# Mutating a nanobody against an acyl carrier protein

Target, an acyl carrier protein from an unclassified Streptomyces: MSEPAVSVIDGVLEEVATSFGLASVSIDDSFVDLRVNSVAVLRLMAALEKRFDIPLDLVDLFQAQAVDDLVELVTSSLDQRNGE

Starting nanobody: EVQLVESGGGLVQPGGSLRLSCAASGYTVSTYSNGWYRQAPGKGREFVAAIKRFGGTRYADSVKGRFTISRDNSKNTVYLQMNSLRAEDTAVYYCAAGRSFLKSYEYWGQGTQVTVSS

The site combined the target's acidic, largely helical stretch from D60 to Q80 with its N-terminal region and the loop residues I27 and D28. Residues are numbered sequentially along each chain, not by an antibody scheme. All structures and outcomes here were computed, and none was tested by experiment.

## 1. L102Y

In the binder's CDR3, L102 lay against target A64 and L73. After L102Y, predicted affinity fell below that of the starting design. No reliable binding pose emerged, perhaps because tyrosine was too bulky for this spot.

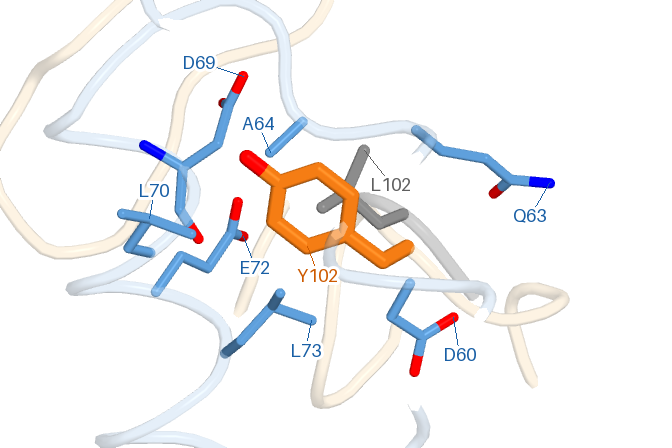
L102Y overlaid on the earlier pose, with the old side chain gray, the new one orange and target residues, including A64 and L73, blue. Only one of the repeated predictions is pictured each time, with dashes for its possible hydrogen bonds; the discussion ignores those that don't recur across predictions.

## 2. F54D, G56Y and R99N

Binder F54 touched target V71, G56 grazed D68, and R99 met Q80. With F54D, G56Y and R99N in place, the binder was predicted to underperform the starting design. Its placement was uncertain. Removing a positive charge and adding a negative one may have suited the acidic site poorly.

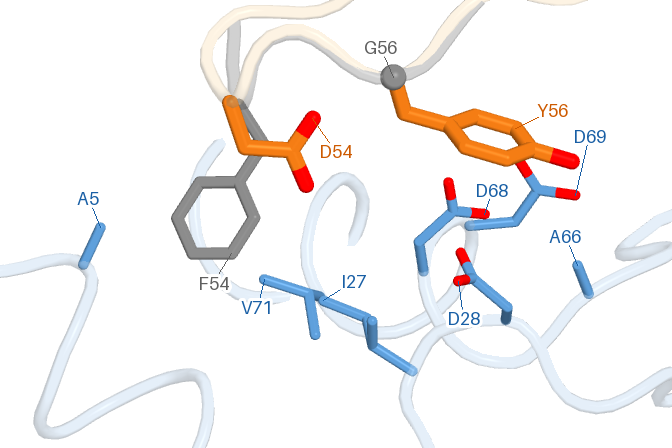
F54D and G56Y overlaid on the earlier pose, near target D68 and V71.

## 3. R53Q, F54L and S100V

Binder R53 touched target T75 and formed a salt bridge with D79, while F54 met V71 and S100 met E72. Carrying R53Q, F54L and S100V, the binder improved in predicted binding, and all three were kept.

Q53 contacted target P4 and E72, making a backbone hydrogen bond with the latter. L54 nestled among target P4, I9, I27, D68 and V71, and V100 reached L73 as well as E72. In CDR1, S30 and T31 engaged the target's N-terminus, although other contacts were lost, including binder R58's salt bridge to D69. Broader nonpolar packing probably helped, but no single mutation could yet be credited.

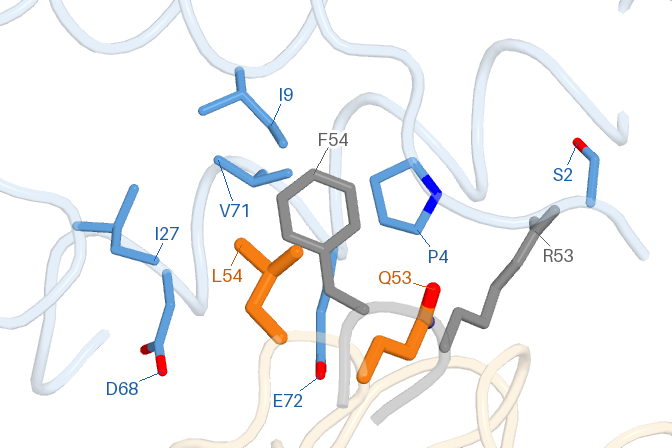
F54L and R53Q beside target P4, I9, I27, V71 and E72.

## 4. K103R

Binder K103 formed a salt bridge with target D60. After K103R, computed affinity was about level with the best design so far, so lysine stayed. Arginine preserved the bridge, suggesting that either cation served, though binder S33 lost its hydrogen bond to target E72.

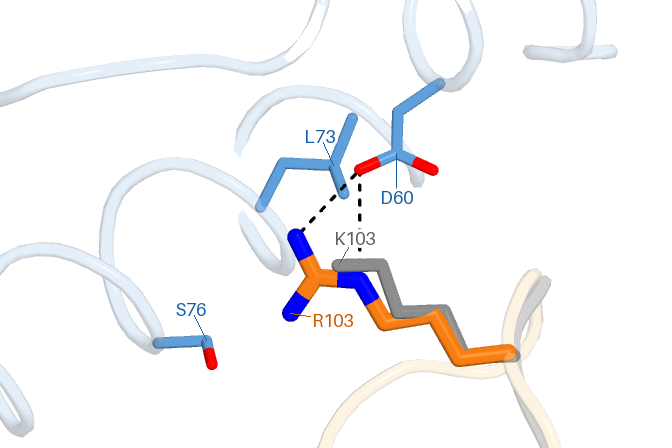
K103R beside target D60.

## 5. Q53K

Binder Q53 rested on target P4 and E72. With Q53K in place, the binder was predicted to fall far short of the best design so far. It had no dependable pose. Charge alone was an unlikely cause, since the starting design had accommodated arginine here.

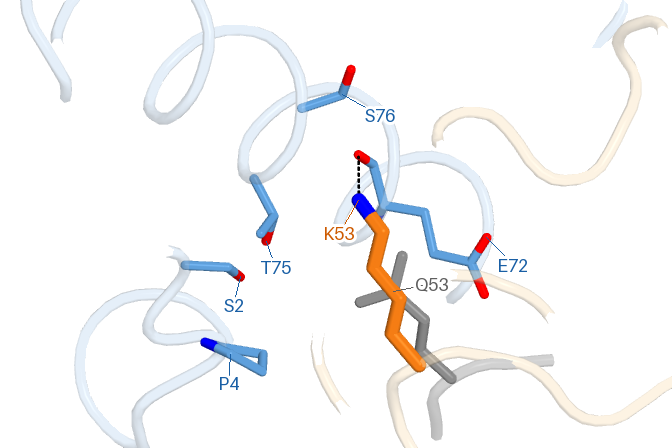
Q53K near target P4 and E72.

## 6. L102R

Binder L102 now touched target Q63, A64 and D69. Carrying L102R, the binder was impaired in modelled binding. The complex was poorly defined, suggesting that nearby acidic groups could not compensate for losing leucine's nonpolar packing.

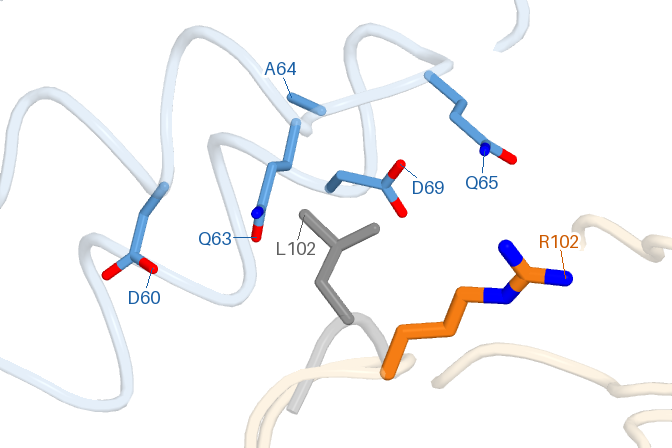
L102R near target Q63, A64 and D69.

## 7. Q53R, L54F and V100T

Binder Q53 and V100 both met target E72, and L54 occupied the hydrophobic patch around I9, I27 and V71. After Q53R, L54F and V100T, predicted affinity dropped. No clear pose remained. Restoring two starting residues and making position 100 polar again plausibly undid the earlier packing.

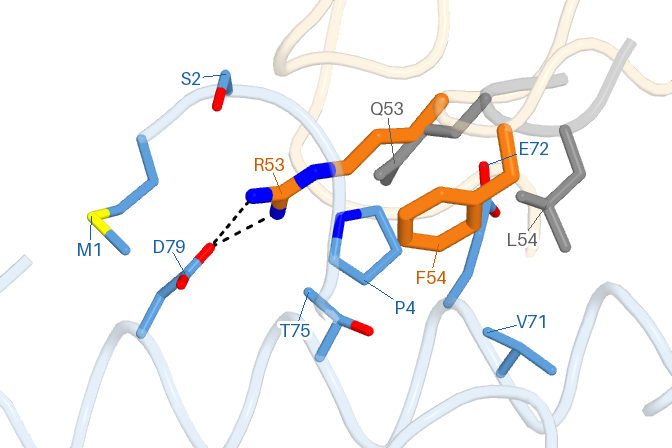
L54F and Q53R near target P4, V71 and E72.

## 8. T31V, R99S and L102Q

Binder T31 touched target S2 and E3, R99 touched M1 and S76, and L102 lay around A64. With T31V, R99S and L102Q in place, the binder was expected to underperform the best design so far by a wide margin. It could not be placed reliably, and losing a hydroxyl, a charge or a hydrophobic contact could each have contributed.

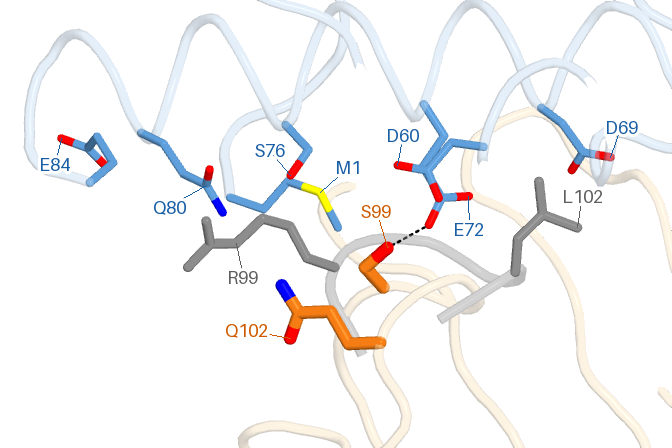
R99S and L102Q near target M1, D69 and S76.

## 9. L54F

Binder L54 contacted target P4, I9, I27, D68 and V71. Carrying L54F alone, the binder was predicted to bind more weakly. Phenylalanine stayed on the patch but exchanged target P4 and D68 for E72, while binder S30 and T31 lost their N-terminal contacts. The larger ring apparently disturbed the fit beyond its own neighbors.

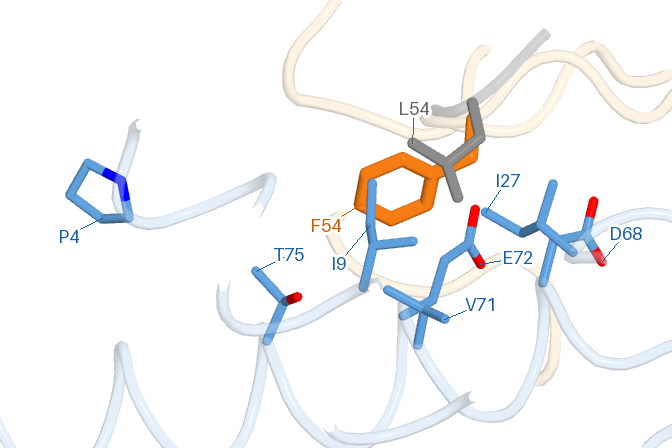
L54F among target I9, I27, V71 and E72.

## 10. T31K, Q53Y and L54N

Binder T31 met target S2 and E3, Q53 met P4 and E72, and L54 covered the hydrophobic patch. After T31K, Q53Y and L54N, computed affinity fell sharply. No trustworthy pose was found. Polar asparagine probably suited the patch poorly, though its effect was not isolated.

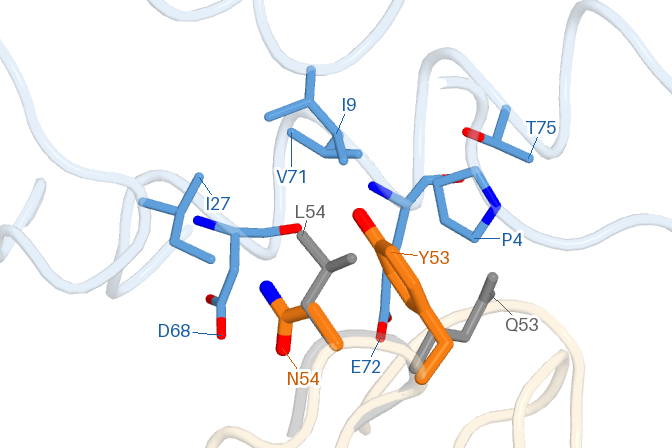
Q53Y and L54N overlaid on the earlier pose, near target P4, I27 and E72.

## 11. K52S

In CDR2, K52 formed salt bridges with target D68 and D69. With K52S in place, the binder was predicted to trail far behind the best design so far. Its pose was unresolved, likely because short, neutral serine could replace neither bridge.

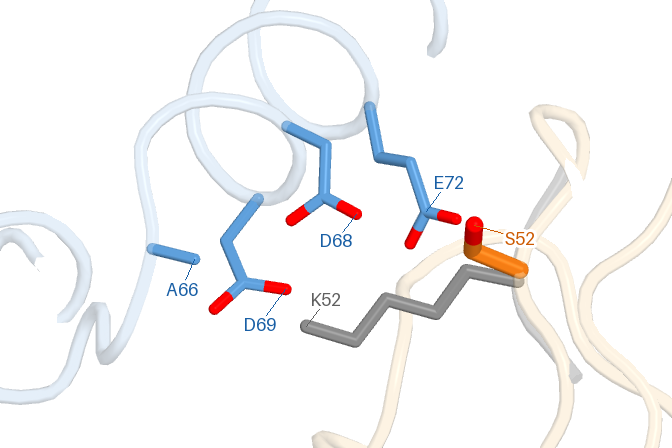
K52S overlaid on the earlier pose, near target D68 and D69.

## 12. L54F, V100L and K103L

Binder L54 sat on the hydrophobic patch, V100 touched target E72 and L73, and K103 paired with D60. Carrying L54F, V100L and K103L, the binder was severely impaired in modelled binding. No convincing complex emerged. L54F had been unfavorable alone, and removing the charge at 103 may have added to the cost.

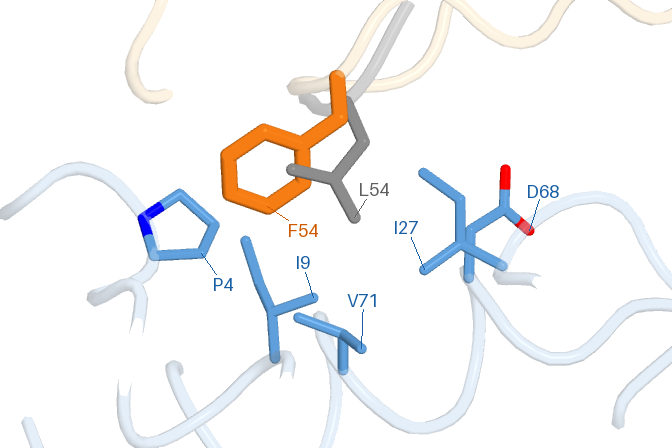
L54F overlaid on the earlier pose, near target I9, I27 and V71.

## 13. K52R

Binder K52 bridged target D68 and D69. After K52R, the binder showed a large predicted loss in affinity. Its placement was uncertain despite the conserved charge, suggesting that the aspartates accommodated lysine's compact ammonium group better than a broad guanidinium.

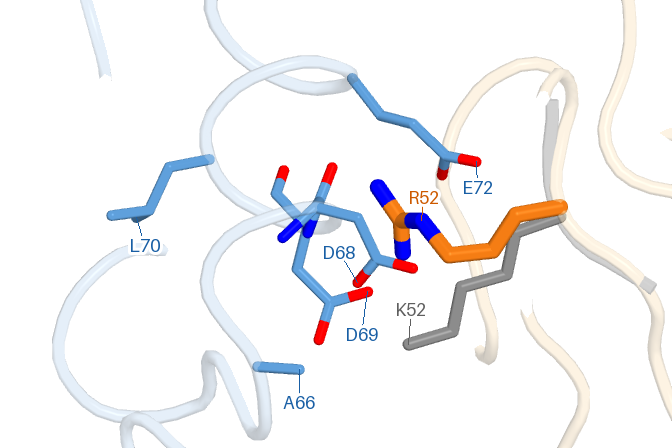
K52R overlaid on the earlier pose, near target D68 and D69.

## 14. F101H, K103R and S104P

Binder F101 made a backbone hydrogen bond with target E72, K103 paired with D60, and S104 had no lasting contact. With F101H, K103R and S104P in place, the binder was predicted to far outperform the best design so far, and all three were carried forward.

These positions made the same contacts as before. Elsewhere, binder R58 gained packing against target Q65 and L102 against L73, while R99 left S76 and V100 left E72. Such shifts did not explain so large a gain. Proline may have stiffened CDR3, but neither it nor histidine was tested alone.

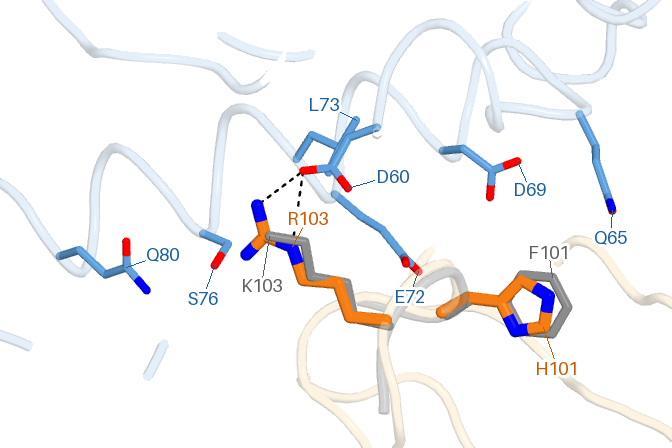
K103R and F101H near target D60 and E72.

## 15. T31R, S33M and R58K

Binder T31 touched target S2 and E3, while S33 and R58 hydrogen-bonded to E72 and Q65, respectively. Carrying T31R, S33M and R58K, the binder was much weaker in predicted binding. It lacked a reliable pose, possibly because larger CDR1 side chains crowded the interface or hydrogen bonds were lost.

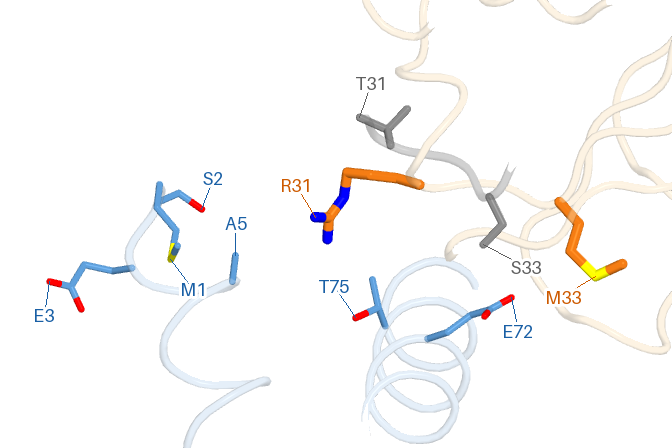
T31R and S33M near target S2, E3 and E72.

## 16. K52G

Binder K52 still paired with target D68 and D69. After K52G, expected affinity fell steeply. No clear pose was found. Together with the serine and arginine variants, this implied a need for both lysine's charge and its shape.

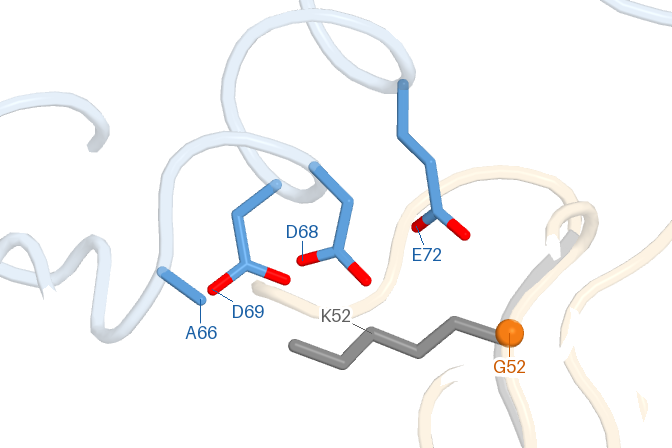
K52G overlaid on the earlier pose, near target D68 and D69.

## 17. G56L

Binder G56 only brushed target D68. With G56L in place, the binder was predicted to outperform the best design so far, and the mutation was kept. Leucine lay against target I27, D28 and D68, probably extending the packing around binder L54 onto surface that glycine had left uncovered.

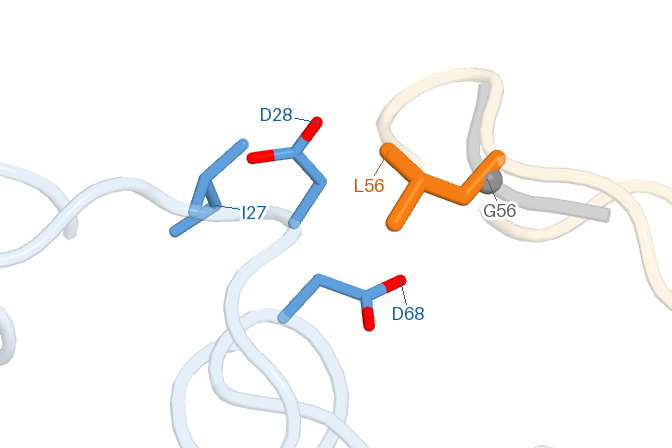
G56L beside target I27, D28 and D68.

## 18. R103K

Binder R103 formed a salt bridge with target D60. Carrying R103K, the binder was essentially unchanged in modelled binding, so arginine stayed. Lysine kept the bridge, suggesting that the gain in variant 14 came from F101H, S104P or both.

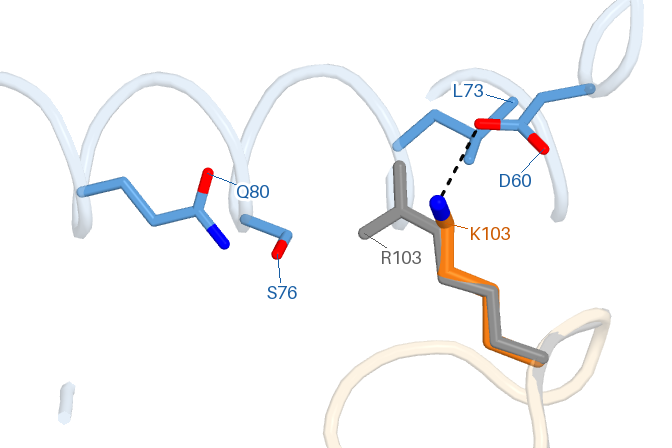
R103K beside target D60.

## 19. L54V, V100P and L102R

Binder L54 covered the hydrophobic patch, V100 met target E72 and L73, and L102 touched Q63, A64, D69 and L73. After L54V, V100P and L102R, predicted affinity was far lower. The pose was uncertain. L102R had already been unfavorable alone, and valine's shorter reach or proline's backbone constraint may have compounded it.

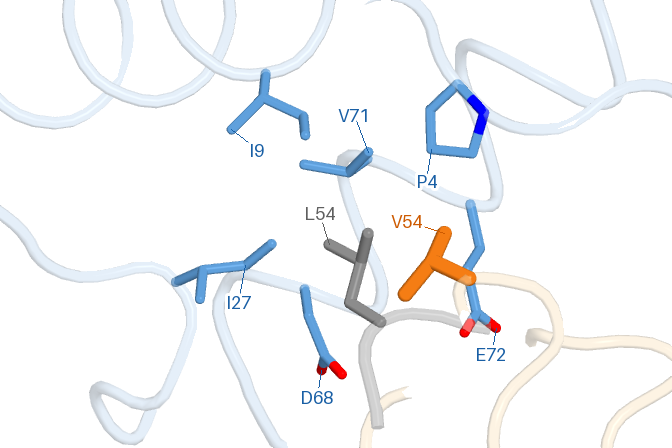
L54V near target I9, I27 and V71.

## What the target wants from a binder

The best design overall was variant 17, which carried R53Q, F54L, G56L, S100V, F101H, K103R and S104P. It had a well-defined modelled interface and was predicted to bind far better than the starting nanobody.

Final sequence: EVQLVESGGGLVQPGGSLRLSCAASGYTVSTYSNGWYRQAPGKGREFVAAIKQLGLTRYADSVKGRFTISRDNSKNTVYLQMNSLRAEDTAVYYCAAGRVHLRPYEYWGQGTQVTVSS

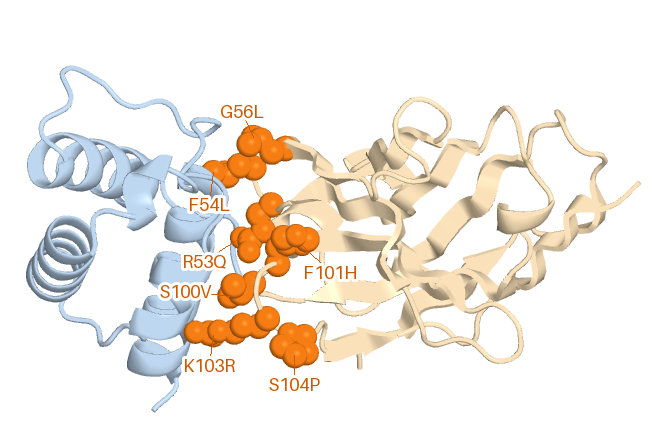
The final complex, with the target pale blue, the binder pale orange and side chains that differ from the start as orange spheres.

The predictions favored aliphatic packing alongside well-placed positive charges. On the binder, this meant leucines at 54 and 56 around target I27, leucine at 102 against A64 and L73, lysine specifically at 52 for D68 and D69, and either lysine or arginine at 103 for D60. Binder S30, S33, Q53 and R58 supplied hydrogen bonds, and R99 paired with target D79. V100, H101 and P104 belonged to favorable combinations, though their separate contributions remained unknown.

The predictions argued against serine, glycine or arginine at 52, lysine at 53, phenylalanine at 54, and tyrosine or arginine at 102. Although the site was acidic, no variant that added a lysine or arginine in place of a neutral residue improved predicted binding.